# Mutating a minibinder against a Thermotogota anti-sigma factor antagonist

The target is an anti-sigma factor antagonist from Thermotogota.

Target sequence: MNDLKIQSKTEEKRVIVYISGDIDAYHSPKLKEEMDTFVNGELSDIALDLSDVPYIDSAGLGTLVSILRETRNAKKALKLVGLRQNIKRIFEMTRLDKIFDVYDTLEESAVGNKRVGGSY

Starting minibinder sequence: SGEEVAEKIREAIEELRELVKNGGDWDAIFKKLLKVFAVVIPYLRQPEGDEDFDEKIREIQDENVELLKEVLGLN

This is the structural model for those sequences.
């Protein structure tokens, strides 16, 4: 079990949330609680950097969907960045890649006019 | 078995469809989503071994995603 660690950084127009460790049933309550803070914060663009997340289970995936729902209710953008290959396969096979805004890099996620599957 | 997994996923998605149709609240929808993911994810962690079953899972999940788009207000 890899402990969940959450750090954030405010850039000009967005908050970047760095996640490391496992997003599973044990850690999901902490993730949700911390993300509620950002969803209720001042900035409308939230980038979730998942590049150091080696593992997600069903509860973790459901928690991400719940976070997406809350960000949409708040009229904010949620961007997922840097999914590892094993997790990217989970998104592709569940077809959640059609619901989440997924980017390979933080730079790509910062583009003002977004397009599906790439940067401008 | 792969067929048993697909059947369980279809059953869970039909329950979810009825909840969405009848105006079910998010708490009920979330619980059904967890059921769907709990069936699918263990299969996905194994090496690819059955191309036909993978294709079936993706087709079934397309239906799930369309329901989610409706619930989340996506198009």

All structures and binding changes here come from a prediction model and its scoring, and none is measured in the lab.

## Trial 1: L to I at position 34

The first mutation changes L to I at position 34, in the binder's second helix. In the starting design, L34 only grazes target residues S58, A59 and G62.

The mutation is predicted to strengthen binding, and this variant becomes the running best. I34 rests properly against the target's S58 and A59. Isoleucine branches closer to the backbone than leucine does, which probably puts its bulk where these small target residues can meet it.

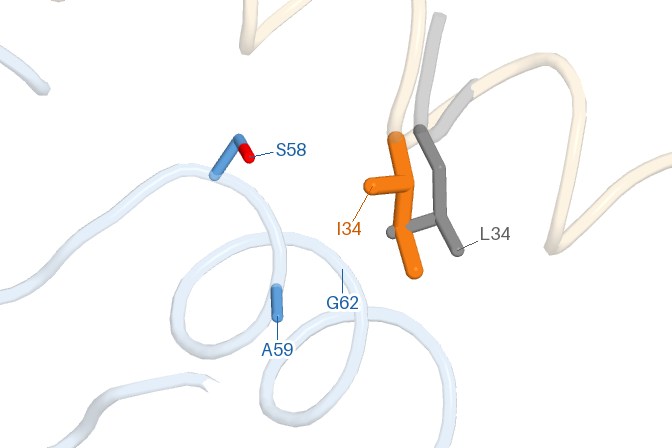
L to I at position 34, with the old side chain in gray, the new one in orange, and target residues S58, A59 and G62 in blue. The close-ups each come from a single predicted structure, whose polar contacts are dashed; the description keeps to bonds found in a majority of the models.

## Trial 2: D to Y at position 62

Binder residue D62, in the third helix, forms a salt bridge with the target's R95. This trial changes D to Y at that position.

By the model, the variant is far less likely to bind than the running best, so it is dropped. Y62 lies against R95 but has no charge to pair with it. The binder's I57 also loses contact with target M93, and its R58 with target R95. The lost charge pair is the likely cause, perhaps compounded by a bulky ring disturbing its neighbors.

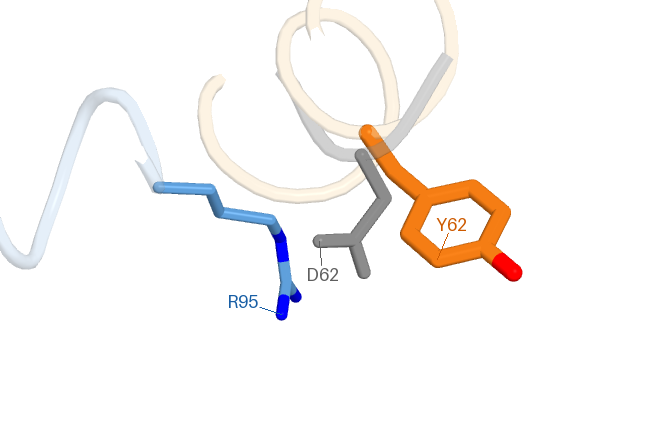
D to Y at position 62, shown with target residue R95.

## Trial 3: D to Q at position 54

The mutation is D to Q at position 54, in the third helix. The aspartate makes a salt bridge with target R89 and touches target M93.

This change is expected to hurt and is not kept. Q54 still touches M93, but the salt bridge is gone, as is a contact between binder I41 and target I90. A neutral amide seems a poor substitute for a carboxylate beside this arginine.

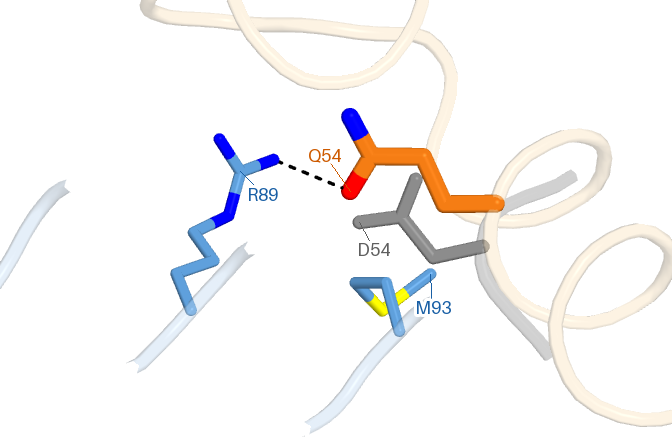
D to Q at position 54, shown with target residues R89 and M93.

## Trial 4: Q to T at position 61

In the binder's third helix, Q61 sits against target T94 and hydrogen bonds to its backbone. The trial changes Q to T at this position.

The score is about level, and the running best stands. T61 stays against T94, and its hydrogen bond goes to the backbone of target M93. A backbone hydrogen bond between binder L72 and target R72 disappears. The shorter polar side chain appears to trade one backbone partner for another at little cost.

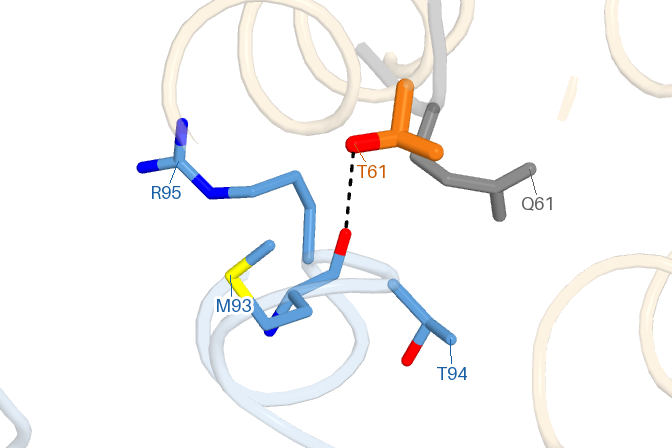
Q to T at position 61, shown with target residues M93, T94 and R95.

## Trial 5: W to F at position 26

This trial changes W to F at position 26, in the second helix, where the tryptophan lies against the target's S66 and R69.

The variant is far inferior by the score, and W26 stays. F26 touches the same target residues, and binder F30 gains a contact with target T63, so the contacts alone do not explain the drop. The larger indole may cover this stretch of target helix more fully than a phenyl ring can.

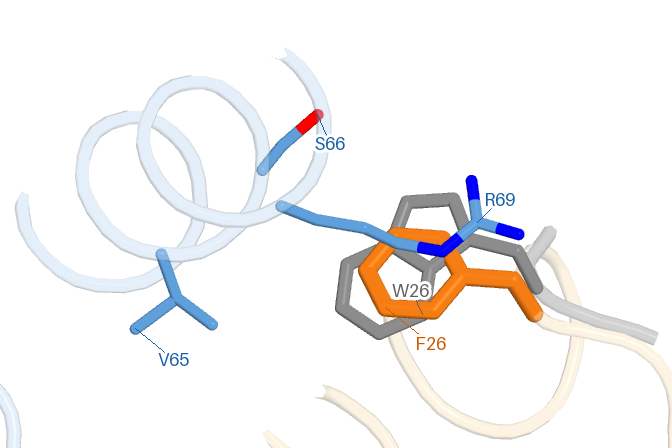
W to F at position 26, shown with target residues V65, S66 and R69.

## Trial 6: R to L at position 45

The binder's R45, in the second helix, reaches a target loop. It lies against Y55 and hydrogen bonds both to that residue and to the backbone of I56. The mutation here is R to L at position 45.

Binding is predicted to weaken greatly, and the mutation is discarded. L45 contacts target I90 and T94 in place of the loop. Binder I41 loses its contact with I90, and binder L44 loses its backbone hydrogen bond with target R89. A leucine side chain cannot donate hydrogen bonds, so the likely explanation is the loss of a polar anchor that helps position the helix.

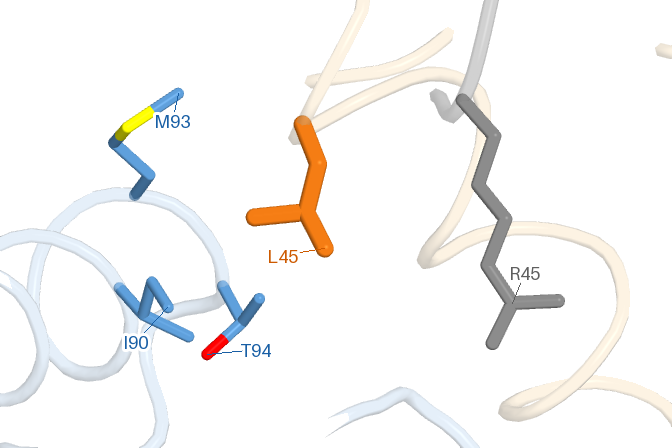
R to L at position 45, with the old binder laid onto the new pose and target residues I90, M93 and T94 drawn.

## Trial 7: L to I at position 44

The mutation is L to I at position 44, in the second helix. L44 contacts the target's I90 and M93 and makes a backbone hydrogen bond with its R89.

The variant is superior by the score and becomes the running best, carrying both I34 and I44. The new isoleucine keeps the leucine's interactions and also settles against R89, while binder I41 gives up its contact with target I90. The different branching probably fits this surface more closely, perhaps by using the nonpolar stem of the arginine.

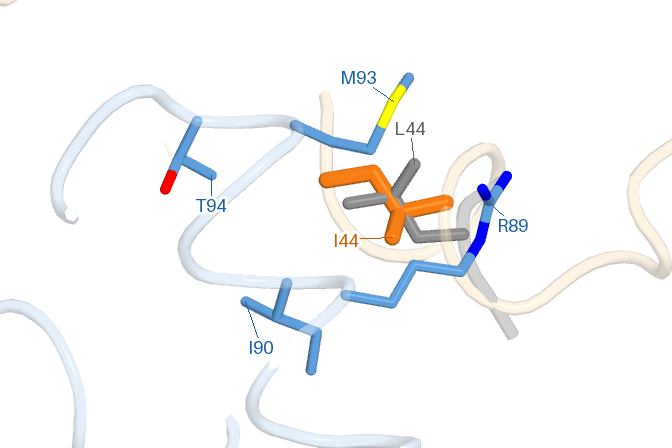
L to I at position 44, shown with target residues R89, I90, M93 and T94.

## Trial 8: W to F at position 26

W to F at position 26 is now tried on the running best that carries I44. In this design, W26 hydrogen bonds to target S66 as well as lying against S66 and R69.

The mutation is expected to hurt, though less severely than in trial 5, and is not kept. F26 still touches both residues but cannot make the hydrogen bond, and binder F30 again picks up target T63. Phenylalanine also fares badly when there is no hydrogen bond to lose, so ring size or shape is the more plausible common cause.

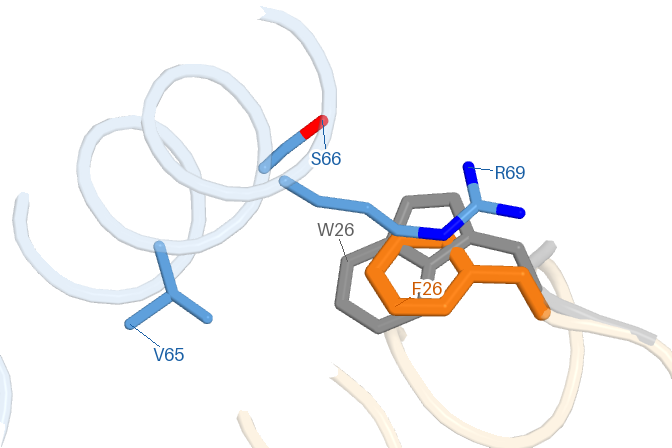
W to F at position 26, with the target's V65, S66 and R69 drawn.

## Trial 9: N to G at position 22

This trial changes N to G at position 22, in the binder's first helix. N22 has no consistent contact with the target.

Predicted binding is essentially unchanged, and the running best keeps N22. The glycine makes no lasting contact either. Any flexibility it adds here apparently matters little to the modelled interface.

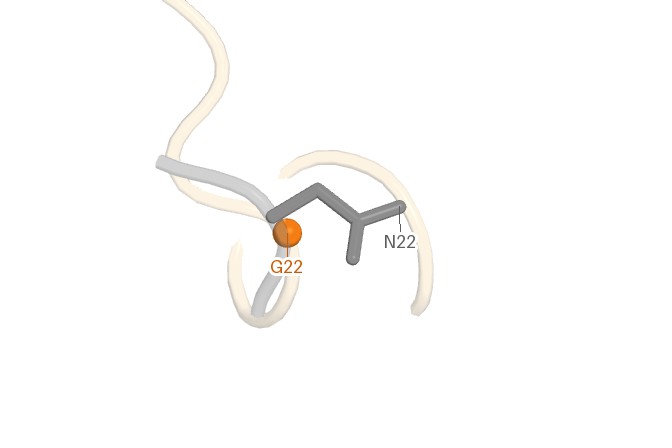
N to G at position 22, with no target residue close enough to draw.

## Trial 10: Q to S at position 61

The mutation is Q to S at position 61. In the running best, the glutamine still touches target T94 and hydrogen bonds to its backbone.

By the model, the variant is about as likely to bind, and Q61 is retained. Like threonine, serine bonds to the backbone of target M93 and touches T94, and it also contacts target R95. The position seems to accept polar side chains of different lengths, each able to find a partner in the target's backbone.

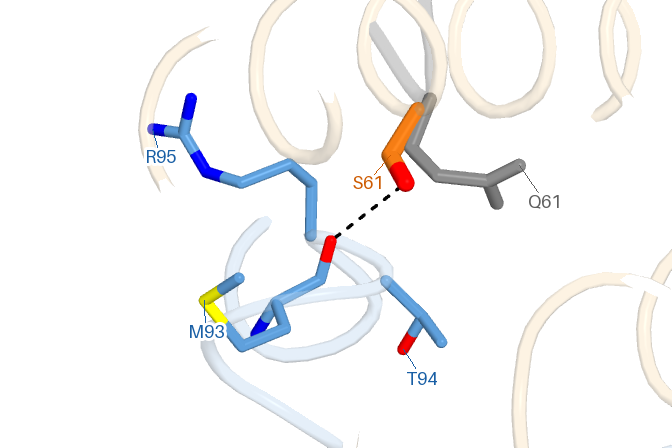
Q to S at position 61, shown with target residues M93, T94 and R95.

## Trial 11: A to I at position 6

Binder residue A6 lies in the first helix and does not steadily touch the target. The trial changes A to I at this position.

The score hardly moves, so the running best is unchanged. I6 also finds no regular partner on the target, which probably explains why the extra hydrophobic bulk gains nothing.

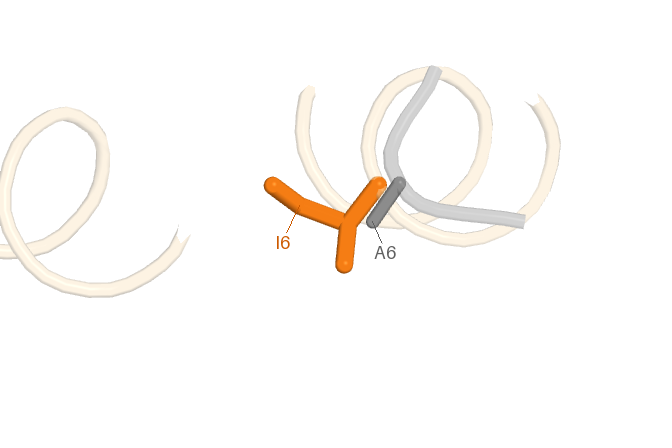
A to I at position 6, where no target residue is near enough to be shown.

## Trial 12: W to M at position 26

This trial changes W to M at position 26, replacing the indole that covers target S66 and R69 and hydrogen bonds to S66.

The mutation is predicted to weaken binding sharply and is dropped. M26 only brushes R69, and the contacts around it rearrange. Binder D27 forms a salt bridge with R69, and binder F30 moves from target G62 to V65 and R69. Further along the helix, L33 loses target V65 and I34 loses target S58. A slim, flexible side chain apparently cannot seat this helix as the broad tryptophan does, even with a new salt bridge nearby.

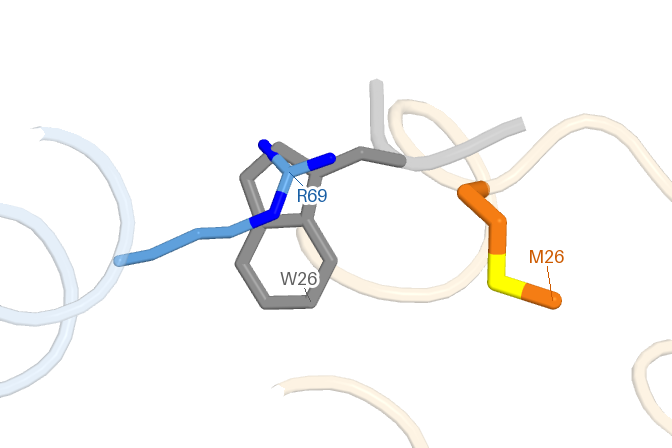
W to M at position 26, with the old binder laid onto the new pose and target residue R69 drawn.

## Trial 13: F to L at position 30

The binder's F30, in the second helix, rests on target G62 and S66. The mutation is F to L at this position.

The expected effect is neutral, and F30 stays. L30 keeps the contact with G62 but not with S66. Meanwhile, binder I34 gains a contact with G62 and binder F37 loses its own. Neighboring hydrophobic side chains seem able to share out this surface, so an aromatic ring may be optional at position 30.

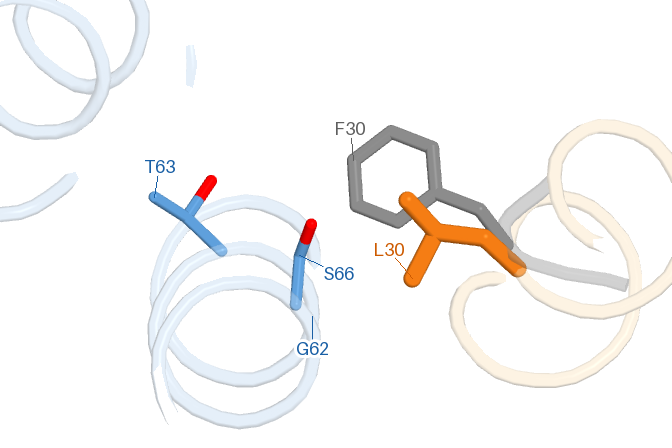
F to L at position 30, shown with target residues G62, T63 and S66.

## Trial 14: V to R at position 65

The mutation is V to R at position 65 of the binder, in the third helix, where the valine sits against target R95.

The model makes this variant far less likely to bind, and it is set aside. It cannot be placed on the target with confidence, so its contacts are unknown. One plausible reason is that a long, positive side chain crowds the site and is repelled by the target's R95 and nearby K98.

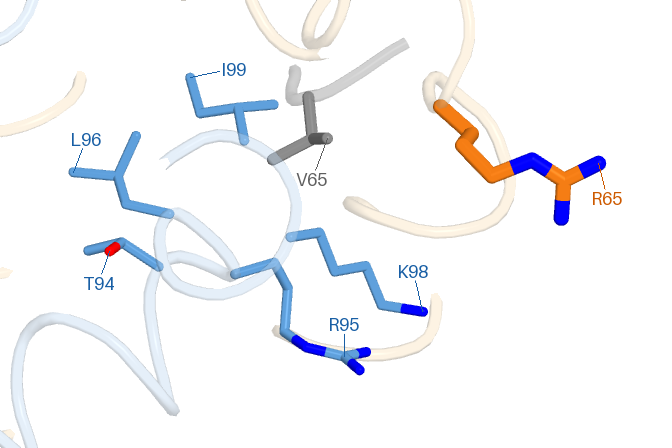
V to R at position 65, with the variant laid onto the earlier design's pose and target residues T94, R95, L96, K98 and I99 drawn.

## Trial 15: D to Y at position 62

D to Y at position 62 is now made in the design carrying both I34 and I44. Here too, D62 forms a salt bridge with target R95.

The variant is far inferior to the running best by the score, and D62 is retained. Y62 touches R95 without a salt bridge. Binder R58 exchanges its packing against R95 for a backbone hydrogen bond, and binder V65 gains a contact with target I99. These side effects differ in part from those in trial 2, yet the penalty is again large, which points to the missing charge pair as a likely shared cause.

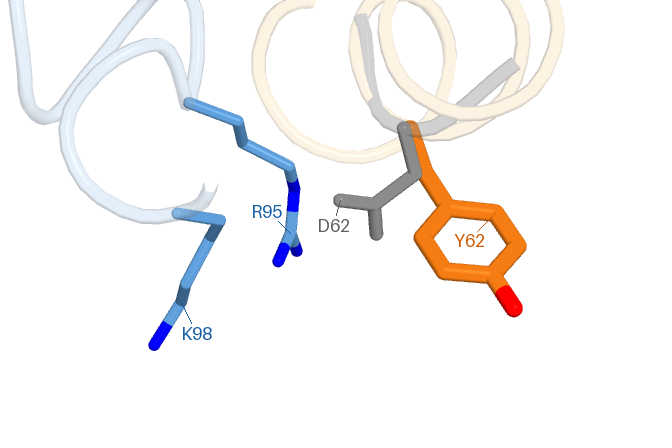
D to Y at position 62, shown with target residues R95 and K98.

## Trial 16: E to D at position 48

Binder residue E48, in the loop between the second and third helices, makes a salt bridge with target R89. The trial changes E to D at this position.

Predicted binding stays about the same, and the running best keeps E48. The shorter D48 makes no stable contact with the target. A salt bridge from a loop may be worth little here, possibly because binder D54 already pairs with R89.

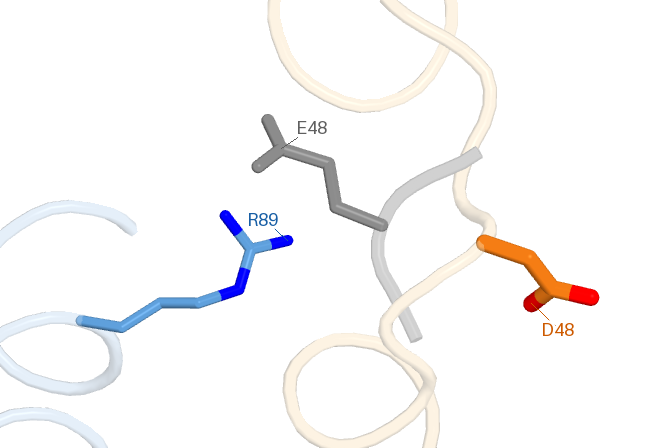
E to D at position 48, shown with target residue R89.

## The final design and what the predictions favor

The best design overall is the one from trial 7, which combines L to I at position 34 with L to I at position 44. By the model, it is far more likely to bind than the starting design, and its interface is predicted with confidence.

Final sequence: SGEEVAEKIREAIEELRELVKNGGDWDAIFKKLIKVFAVVIPYIRQPEGDEDFDEKIREIQDENVELLKEVLGLN

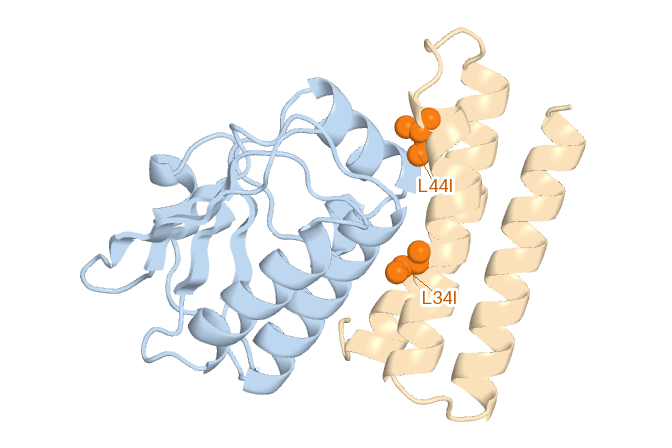
The whole final complex, with the target in pale blue, the binder in pale orange and the side chains that differ from the start as orange spheres.

The predictions favor a closely fitting hydrophobic face on the binder's second helix. Isoleucine is preferred to leucine at position 34, against target S58 and A59, and at position 44, against target R89, I90 and M93. Position 26 favors tryptophan over target S66 and R69, while position 30 accepts phenylalanine or leucine. The binder's L33, F37 and I41 complete this face, although no trial tests them.

Around that face, the predictions favor arginine at position 45 to hydrogen bond with the target's Y55 and I56, and aspartates at positions 54 and 62 to pair with its R89 and R95. Position 61 accepts glutamine, threonine or serine, and position 65 does much better with a compact valine than with arginine.

The changes to avoid, by the model, are shrinking W26, replacing R45 with a hydrophobic residue such as leucine, removing the charge at position 54 or 62, and placing arginine at position 65 beside target R95. The mutations tried at positions 6, 22 and 48 make little predicted difference.